The starting design is a 64-residue minibinder that lays its β-strands against a largely helical face of adenylate kinase from Nostoc linckia. Nothing here has been measured: the structures and the effects on binding are all predictions.

Target sequence: MRIILLSDSNSIKNVQGKKLAEFYTTSYYDWQFLDDPAVVEAAKDILLKPSWIIDSFPRNLSQCRMITEFDFAIYLKLNQESGKLKEVLQYFQQQNRLTTLNASIETETLFGEILDAILPF

Starting binder: QPLEAFKARARFEDGSTDQVAIAITDGKVRLFLRDRGLFVEAERLDDRTFEFEHDGKTYRLTIQ

Folding the sequences together gives this model.
Amino acid sequence: MRIILLSDSNSIKNVQGKKLAEFYTTSYYDWQFLDDPAVVEAAKDILLKPSWIIDSFPRNLSQCRMITEFDFAIYLKLNQESGKLKEVLQYFQQQNRLTTLNASIETETLFGEILDAILPF
Amino acid sequence: QPLEAFKARARFEDGSTDQVAIAITDGKVRLFLRDRGLFVEAERLDDRTFEFEHDGKTYRLTIQ
Repeated sequence: MRIILLSDSNSIKNVQGKKLAEFYTTSYYDWQFLDDPAVVEAAKDILLKPSWIIDSFPRNLSQCRMITEFDFAIYLKLNQESGKLKEVLQYFQQQNRLTTLNASIETETLFGEILDAILPF
Repeated sequence: QPLEAFKARARFEDGSTDQVAIAITDGKVRLFLRDRGLFVEAERLDDRTFEFEHDGKTYRLTIQ
């Protein structure tokens, strides 16, 4: 399972990313403190793995193109959007591969919504 | 062991129900009980039966 977490909130991504990593028994990569050259270097080998949950990457179109295989791109949307994710969201939305969820809800409810969007019956 | 992950309707021994999300990796079973808002590790007893402990009590459920 390979999941891209997108949100203007670092805390919501961190909470949900850790919960997803525990549920799937996989690694959560929080790259929020890396600059663009550093995050590109960190991502190169991780993206090749069969399972990952990533946060704070991709940040631009060039980085989007580094991701050749993934299962879900999940946008945890807040009422106030910064516009910083616009290019990345458009990249996934144009492919019909963006799942958008309301993140202004309780943590366990949001986790349930994420699992509803990605798990089959 | 490949990852298995899916949703199912669960029935408890007391007759109550829940929607459960299940992930199974390398013999580790994780359950999220949606109506209860509860995340637990479980044991798989058979193809459809799971058991977990929560707050000192043992719970058994079957999936449909």

Binder A21, A23, F32 and F39 cover a nonpolar patch formed by target F23, F111 and L115. On one side, binder R30 pairs with target E22, while binder L3 and T25 meet target Y24 and T25, respectively. On the other, binder K7, Q19 and R34 gather around target D116, and K7 makes a backbone hydrogen bond with target P120.

Each round mutates the binder that is best so far, called the parent.

## Round 1: positions 5 and 30

A5->V with R30->G is predicted to weaken binding greatly. The variant cannot be placed reliably on the target. Valine adds bulk where alanine grazed target Y24, L119 and P120, while glycine gives up the salt bridge to target E22 and may loosen the third strand. Either could be responsible.

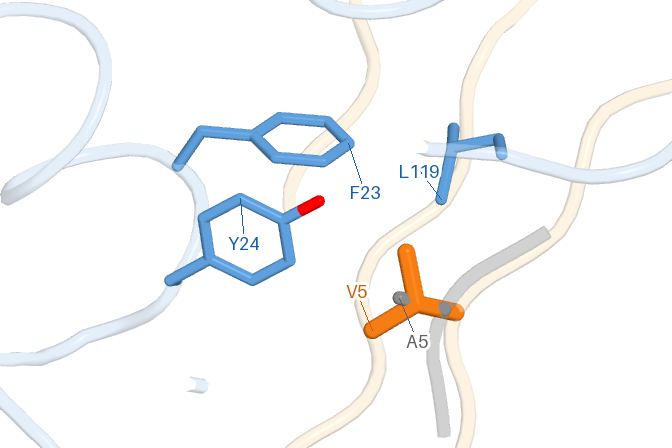
A5->V near target F23, Y24 and L119, with the old side chain in gray, the new one in orange and target residues in blue. In every panel, a dashed line is a polar contact in that particular model; only those that persist from model to model count as bonds in the text.

## Round 2: positions 30 and 34

With R30->E and R34->Q, predicted binding is much weaker. E30 puts a negative charge beside target E22, plausibly turning attraction into repulsion. Q34 hydrogen-bonds to target D116 but lacks the arginine's salt bridges, and binder K7 loses its bond to the D116 backbone.

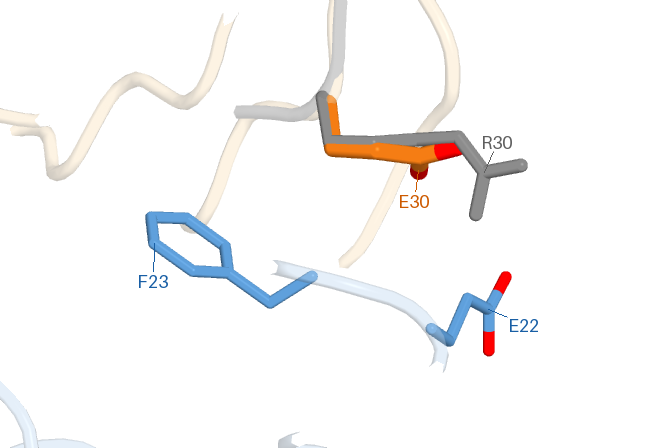
R30->E beside target E22 and F23.

## Round 3: positions 28 and 30

K28->A with R30->N comes out ahead in the prediction and becomes the parent. Position 28 makes no lasting contact before or after. N30 gives up the salt bridge but hydrogen-bonds to the backbones of both target E22 and F23, a job that suits a short amide. The binder's N-terminus also rearranges, with Q1 reaching target T25 and S51. The asparagine is an appealing explanation, though it is not tested alone.

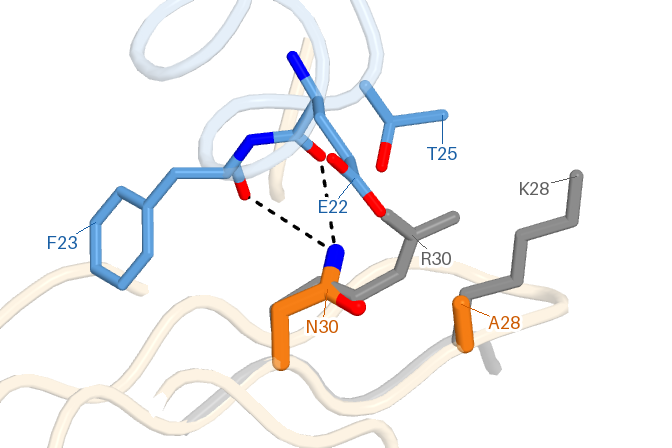
R30->N and K28->A with target E22, F23 and T25.

## Round 4: position 32

F32->T gives a far poorer predicted binder. The phenylalanine lay against target E108, F111, G112 and L115, whereas threonine meets only target F23. Glycine leaves a hollow on a helix surface, and a broad ring probably fills it in a way that a short, branched side chain cannot.

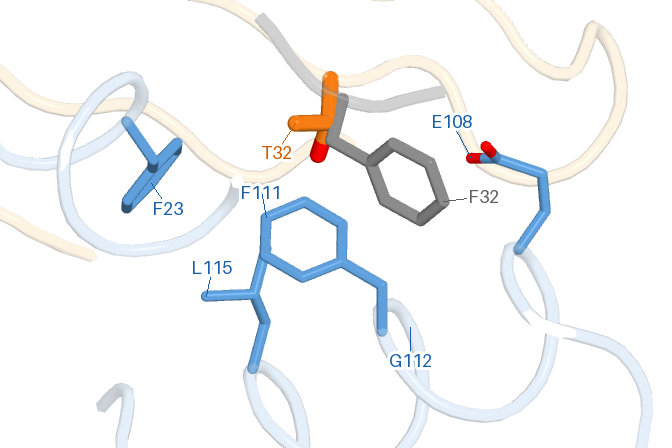
F32->T with target F23, E108, F111, G112 and L115.

## Round 5: position 21

A21->R is predicted to weaken binding. The arginine keeps alanine's contacts with target F23 and L115, reaches L119 and forms a salt bridge with D116, while binder K7 stops resting against D116. Despite the new ion pair, a long charged residue seems to crowd this nonpolar spot.

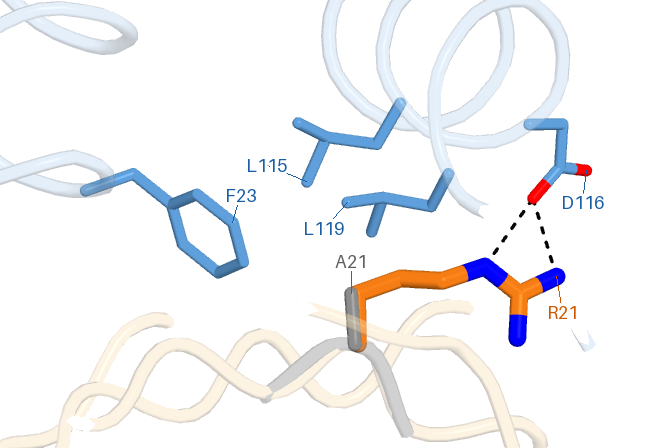
A21->R among target F23, L115, D116 and L119.

## Round 6: positions 1 and 39

Q1->K with F39->W comes out far behind in the prediction. K1 keeps the backbone bond to target T25 but loses target S51. W39 adds target K19 to the phenylalanine's contacts, yet binder N30 loses its bond to target E22, and binder R34 its bridge to target E113. The larger ring may shift the sheet, though the lysine could share the blame.

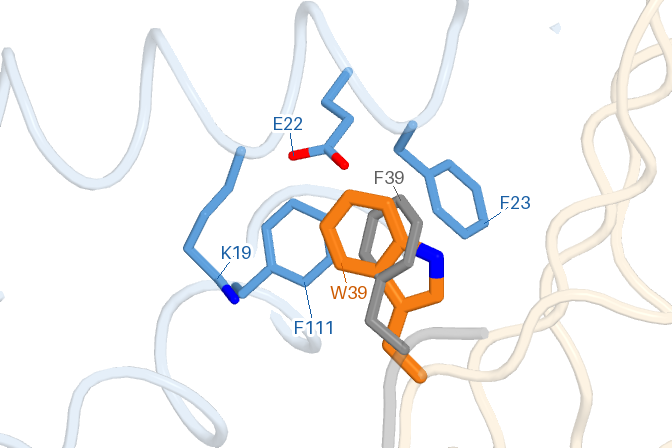
F39->W against target K19, E22, F23 and F111.

## Round 7: position 34

Predicted binding is weaker with R34->E. The arginine paired with target E113 and D116, whereas glutamate brings its own negative charge up to D116. Binder K7 also loses its hydrogen bond to that residue's backbone. Repulsion at this acidic patch is a likely cause.

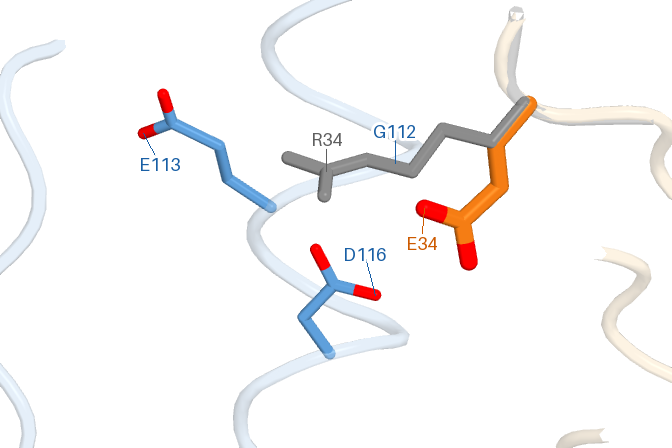
R34->E near target G112, E113 and D116.

## Round 8: positions 32 and 34

F32->E with R34->I is predicted to weaken binding sharply, and no dependable complex emerges. Isoleucine removes the salt bridges at 34, while glutamate replaces the ring that covered target F111 and L115 with a charge. Round 4 makes position 32 the main suspect.

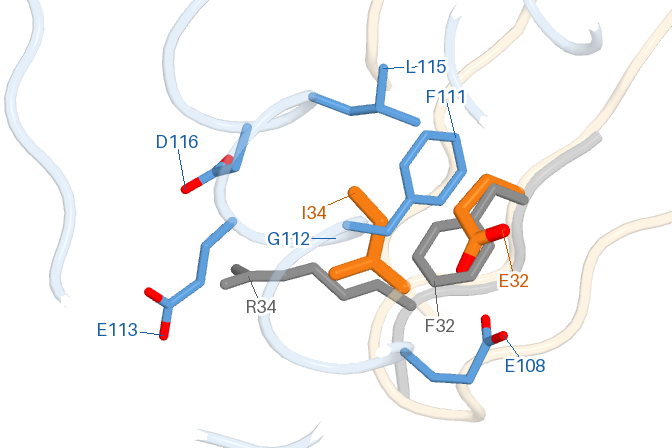
F32->E and R34->I along target E108, F111, G112, E113, L115 and D116.

## Round 9: position 25

T25->K makes a much better predicted binder, the new parent. The binder's threonine simply rested against target T25, and the lysine adds a hydrogen bond to that residue's backbone. The surroundings resettle too: binder L3 meets target M1 and Y24, binder A23 reaches Y24, and Q1 and P2 let go. The gain may owe as much to this reseating as to the new bond.

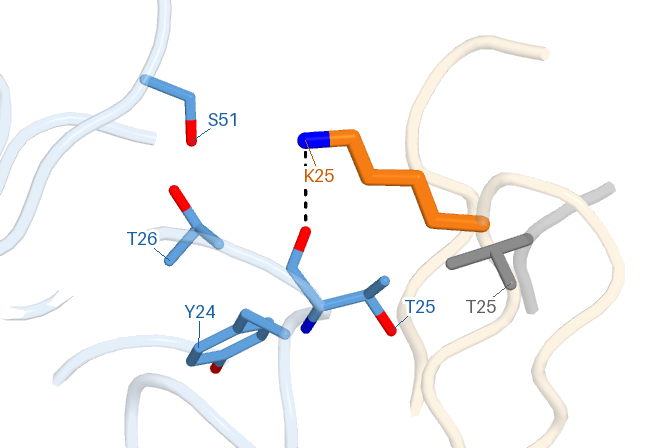
T25->K in the binder, near target Y24, T25, T26 and S51.

## Round 10: position 23

A23->S comes out behind in the prediction. Serine hydrogen-bonds to the backbone of target F23, and binder K7 gains bonds to target D116 and P120. However, position 23 loses target Y24, and binder L3 loses target M1. A plain methyl group seems to suit these aromatic neighbours better than a hydroxyl does.

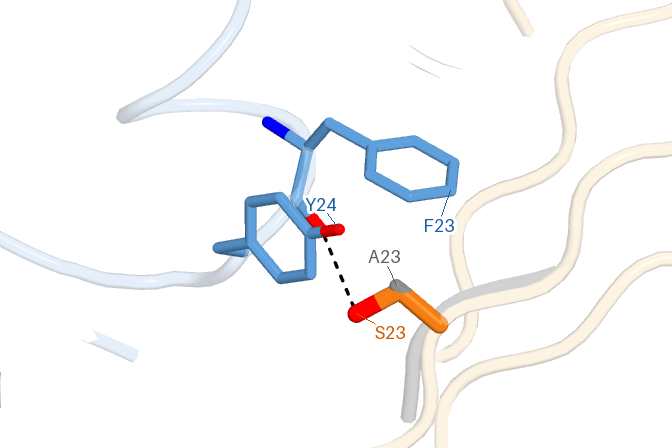
A23->S beside target F23 and Y24.

## Round 11: positions 25 and 32

With K25->A and F32->M, predicted binding is far weaker. Alanine loses the hydrogen bond to target T25 and only brushes that loop. Methionine still reaches target F111 and L115 but leaves E108 and G112 uncovered. Both positions lose contact, so the cost cannot be assigned to one.

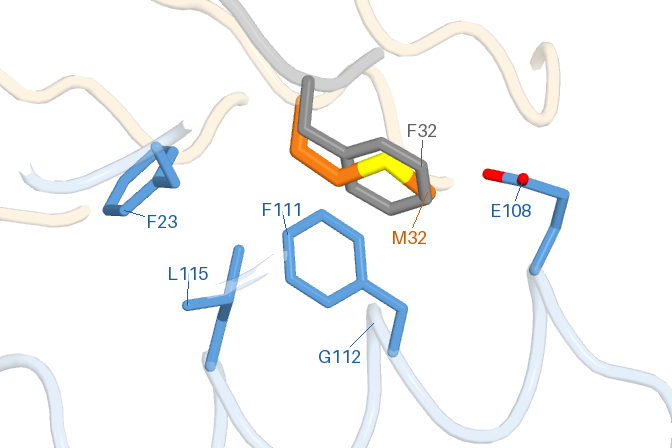
F32->M with target F23, E108, F111, G112 and L115.

## Round 12: positions 22 and 34

I22->W with R34->Q is a much poorer predicted binder. Position 22 hardly meets target F23 with either side chain. Q34 stays against target G112 but lacks the salt bridge to D116, and binder L3 again leaves target M1. These modest changes do not explain so large a drop.

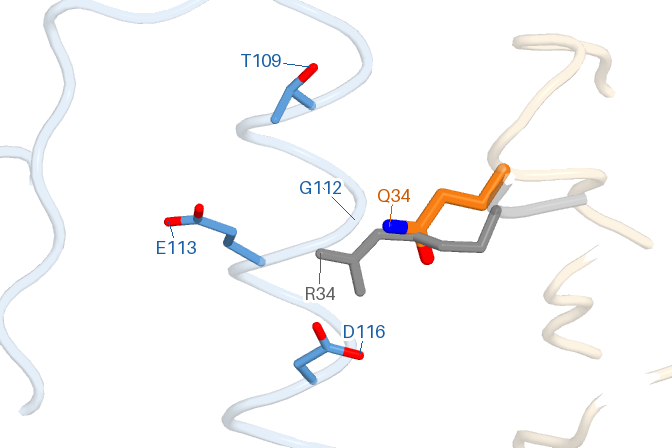
R34->Q near target T109, G112, E113 and D116.

## Round 13: positions 21 and 28

A21->G with A28->I is predicted to strengthen binding, and both are carried forward. Neither position has more than glancing contact before or after. The gains appear elsewhere, as binder K7 bonds to the backbones of target D116 and P120, and binder Q19 to D116. Glycine may let the sheet settle closer, which would fit round 5, but isoleucine favors strands and could also contribute.

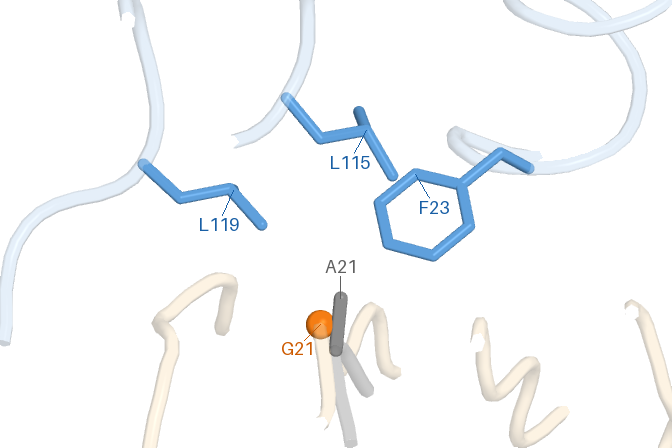
A21->G facing target F23, L115 and L119.

## Round 14: positions 19 and 31

Q19->I with L31->I leaves predicted binding about the same, so the parent stays. Neither isoleucine holds a contact with the target. The glutamine's hydrogen bond to target D116 disappears, while binder N30 gains one to target T25. The bond from Q19 therefore looks dispensable, or at least easy to offset.

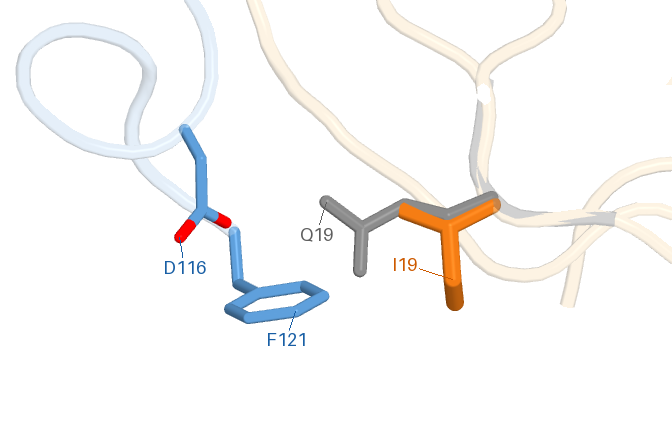
Q19->I near target D116 and F121.

## Round 15: positions 23 and 34

For A23->K with R34->A, predicted binding is much weaker. The model finds no convincing way to seat this variant. Alanine removes the salt bridges at 34, and lysine puts a long charged chain where a methyl group sat against target F23 and Y24. Crowding there is plausible, since even serine was unfavorable.

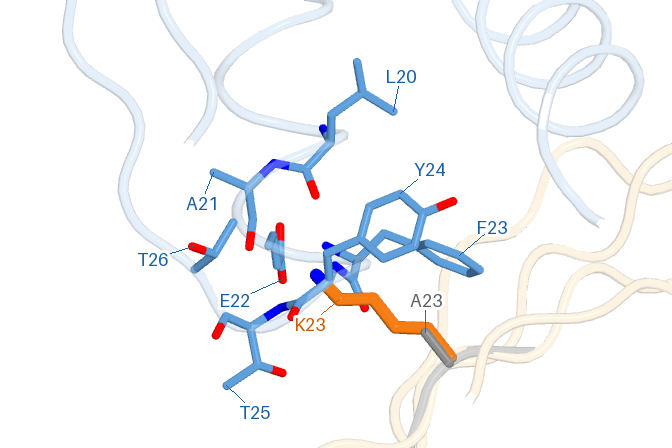
A23->K laid onto the parent's pose, with target residues L20 through T26.

## Round 16: positions 25 and 28

K25->L with I28->V makes no real difference to predicted binding, and the parent is kept. Leucine lies against target T25 without the lysine's hydrogen bond, and valine skims it as isoleucine did. This suggests that reach matters more than charge at binder position 25.

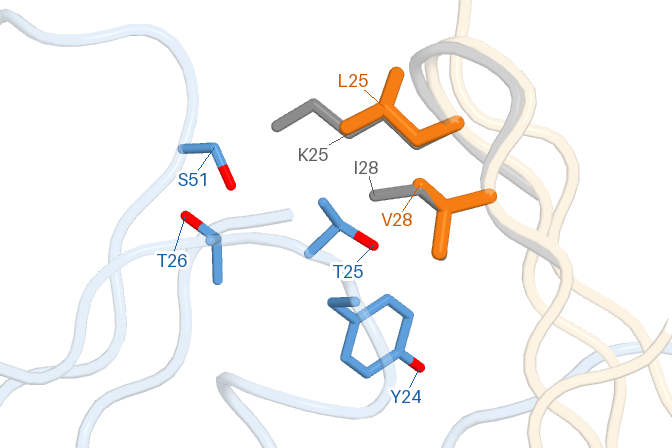
K25->L and I28->V near target Y24, T25, T26 and S51.

## Round 17: positions 23 and 30

A23->E with N30->E falls far behind in the prediction. No trustworthy arrangement of the complex is found. One glutamate replaces the alanine against target F23 and Y24. The other replaces the amide that bonded to the target backbone and, as in round 2, would bring negative charge toward target E22. Both could hurt.

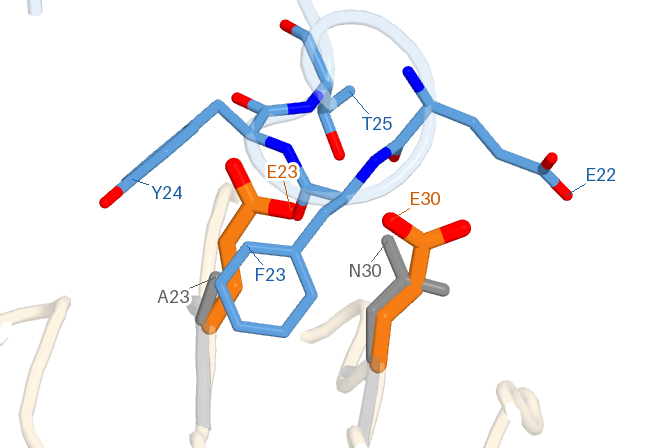
A23->E and N30->E laid onto the parent's pose, with target E22, F23, Y24 and T25.

## Round 18: position 34

R34->T leaves predicted binding essentially unchanged, and the parent stands. Threonine makes no persistent contact, so the salt bridges to target E113 and D116 are gone at little apparent cost. Exposed ion pairs often gain little over their interactions with water. The setback in round 7 thus more likely reflects the added acid than the missing arginine.

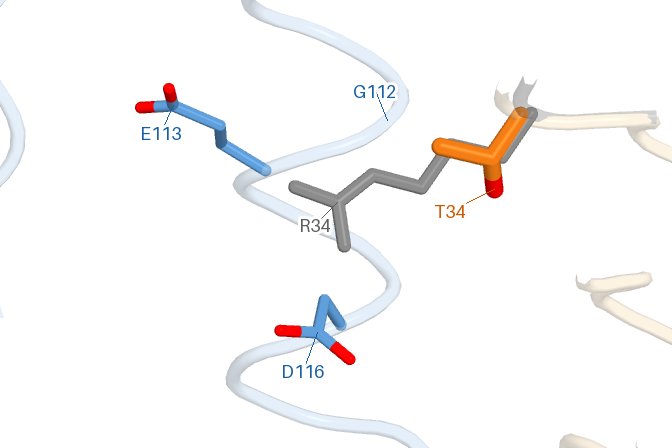
R34->T near target G112, E113 and D116.

## Round 19: position 34

R34->I comes out level with the parent in the prediction and is not adopted. Isoleucine touches target G112 and forms no salt bridge. This tolerance suggests that the partner mutations drove the large losses in rounds 2, 8, 12 and 15, although most of those had different parents.

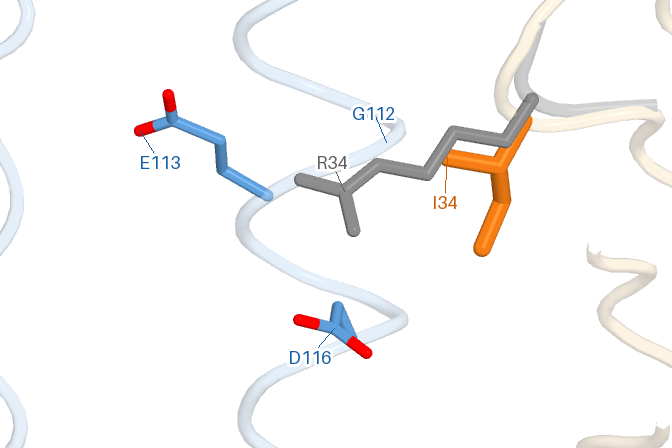
R34->I near target G112, E113 and D116.

## What the target wants

The best design is the one from round 13, which differs from the start by A21->G, T25->K, K28->I and R30->N. Its predicted binding is much stronger, and its interface is modelled with confidence.

Final binder: QPLEAFKARARFEDGSTDQVGIAIKDGIVNLFLRDRGLFVEAERLDDRTFEFEHDGKTYRLTIQ

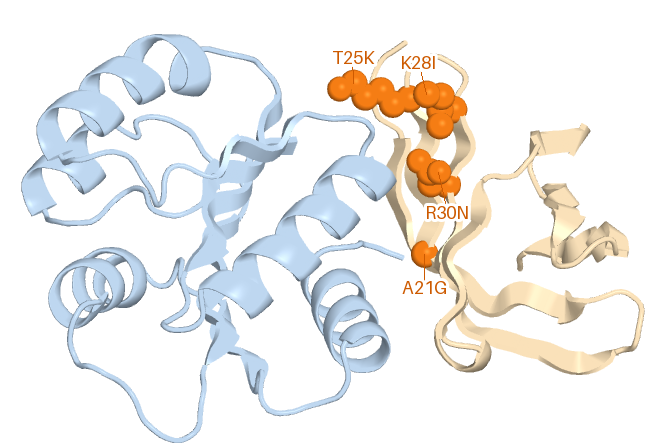
The final complex, with the target in pale blue, the binder in pale orange and the side chains that differ from the start as orange spheres.

The predictions favor a close fit over the target's nonpolar patch. Binder position 32 wants phenylalanine across target F111, G112 and L115. F39 is best kept beside it, though its only replacement came with a second mutation. Small residues suit the second strand: glycine or alanine at 21, and alanine at 23 against target F23 and Y24.

Around target E22 to T25, the favored binder has asparagine at 30 to bond with the backbone and a longer side chain at 25, either lysine or apparently leucine. Binder L3 and A5 lie against target Y24. Binder K7 holds target D116 and P120 at the other edge, although it was never mutated. Position 19 appears tolerant, and 34 accepts arginine, threonine or isoleucine.

The predictions argue against shrinking F32, putting bulky or polar side chains at 21 or 23, and aiming acids at target E22 or D116. An extra hydrogen bond or salt bridge does not appear to pay if it disturbs the fit.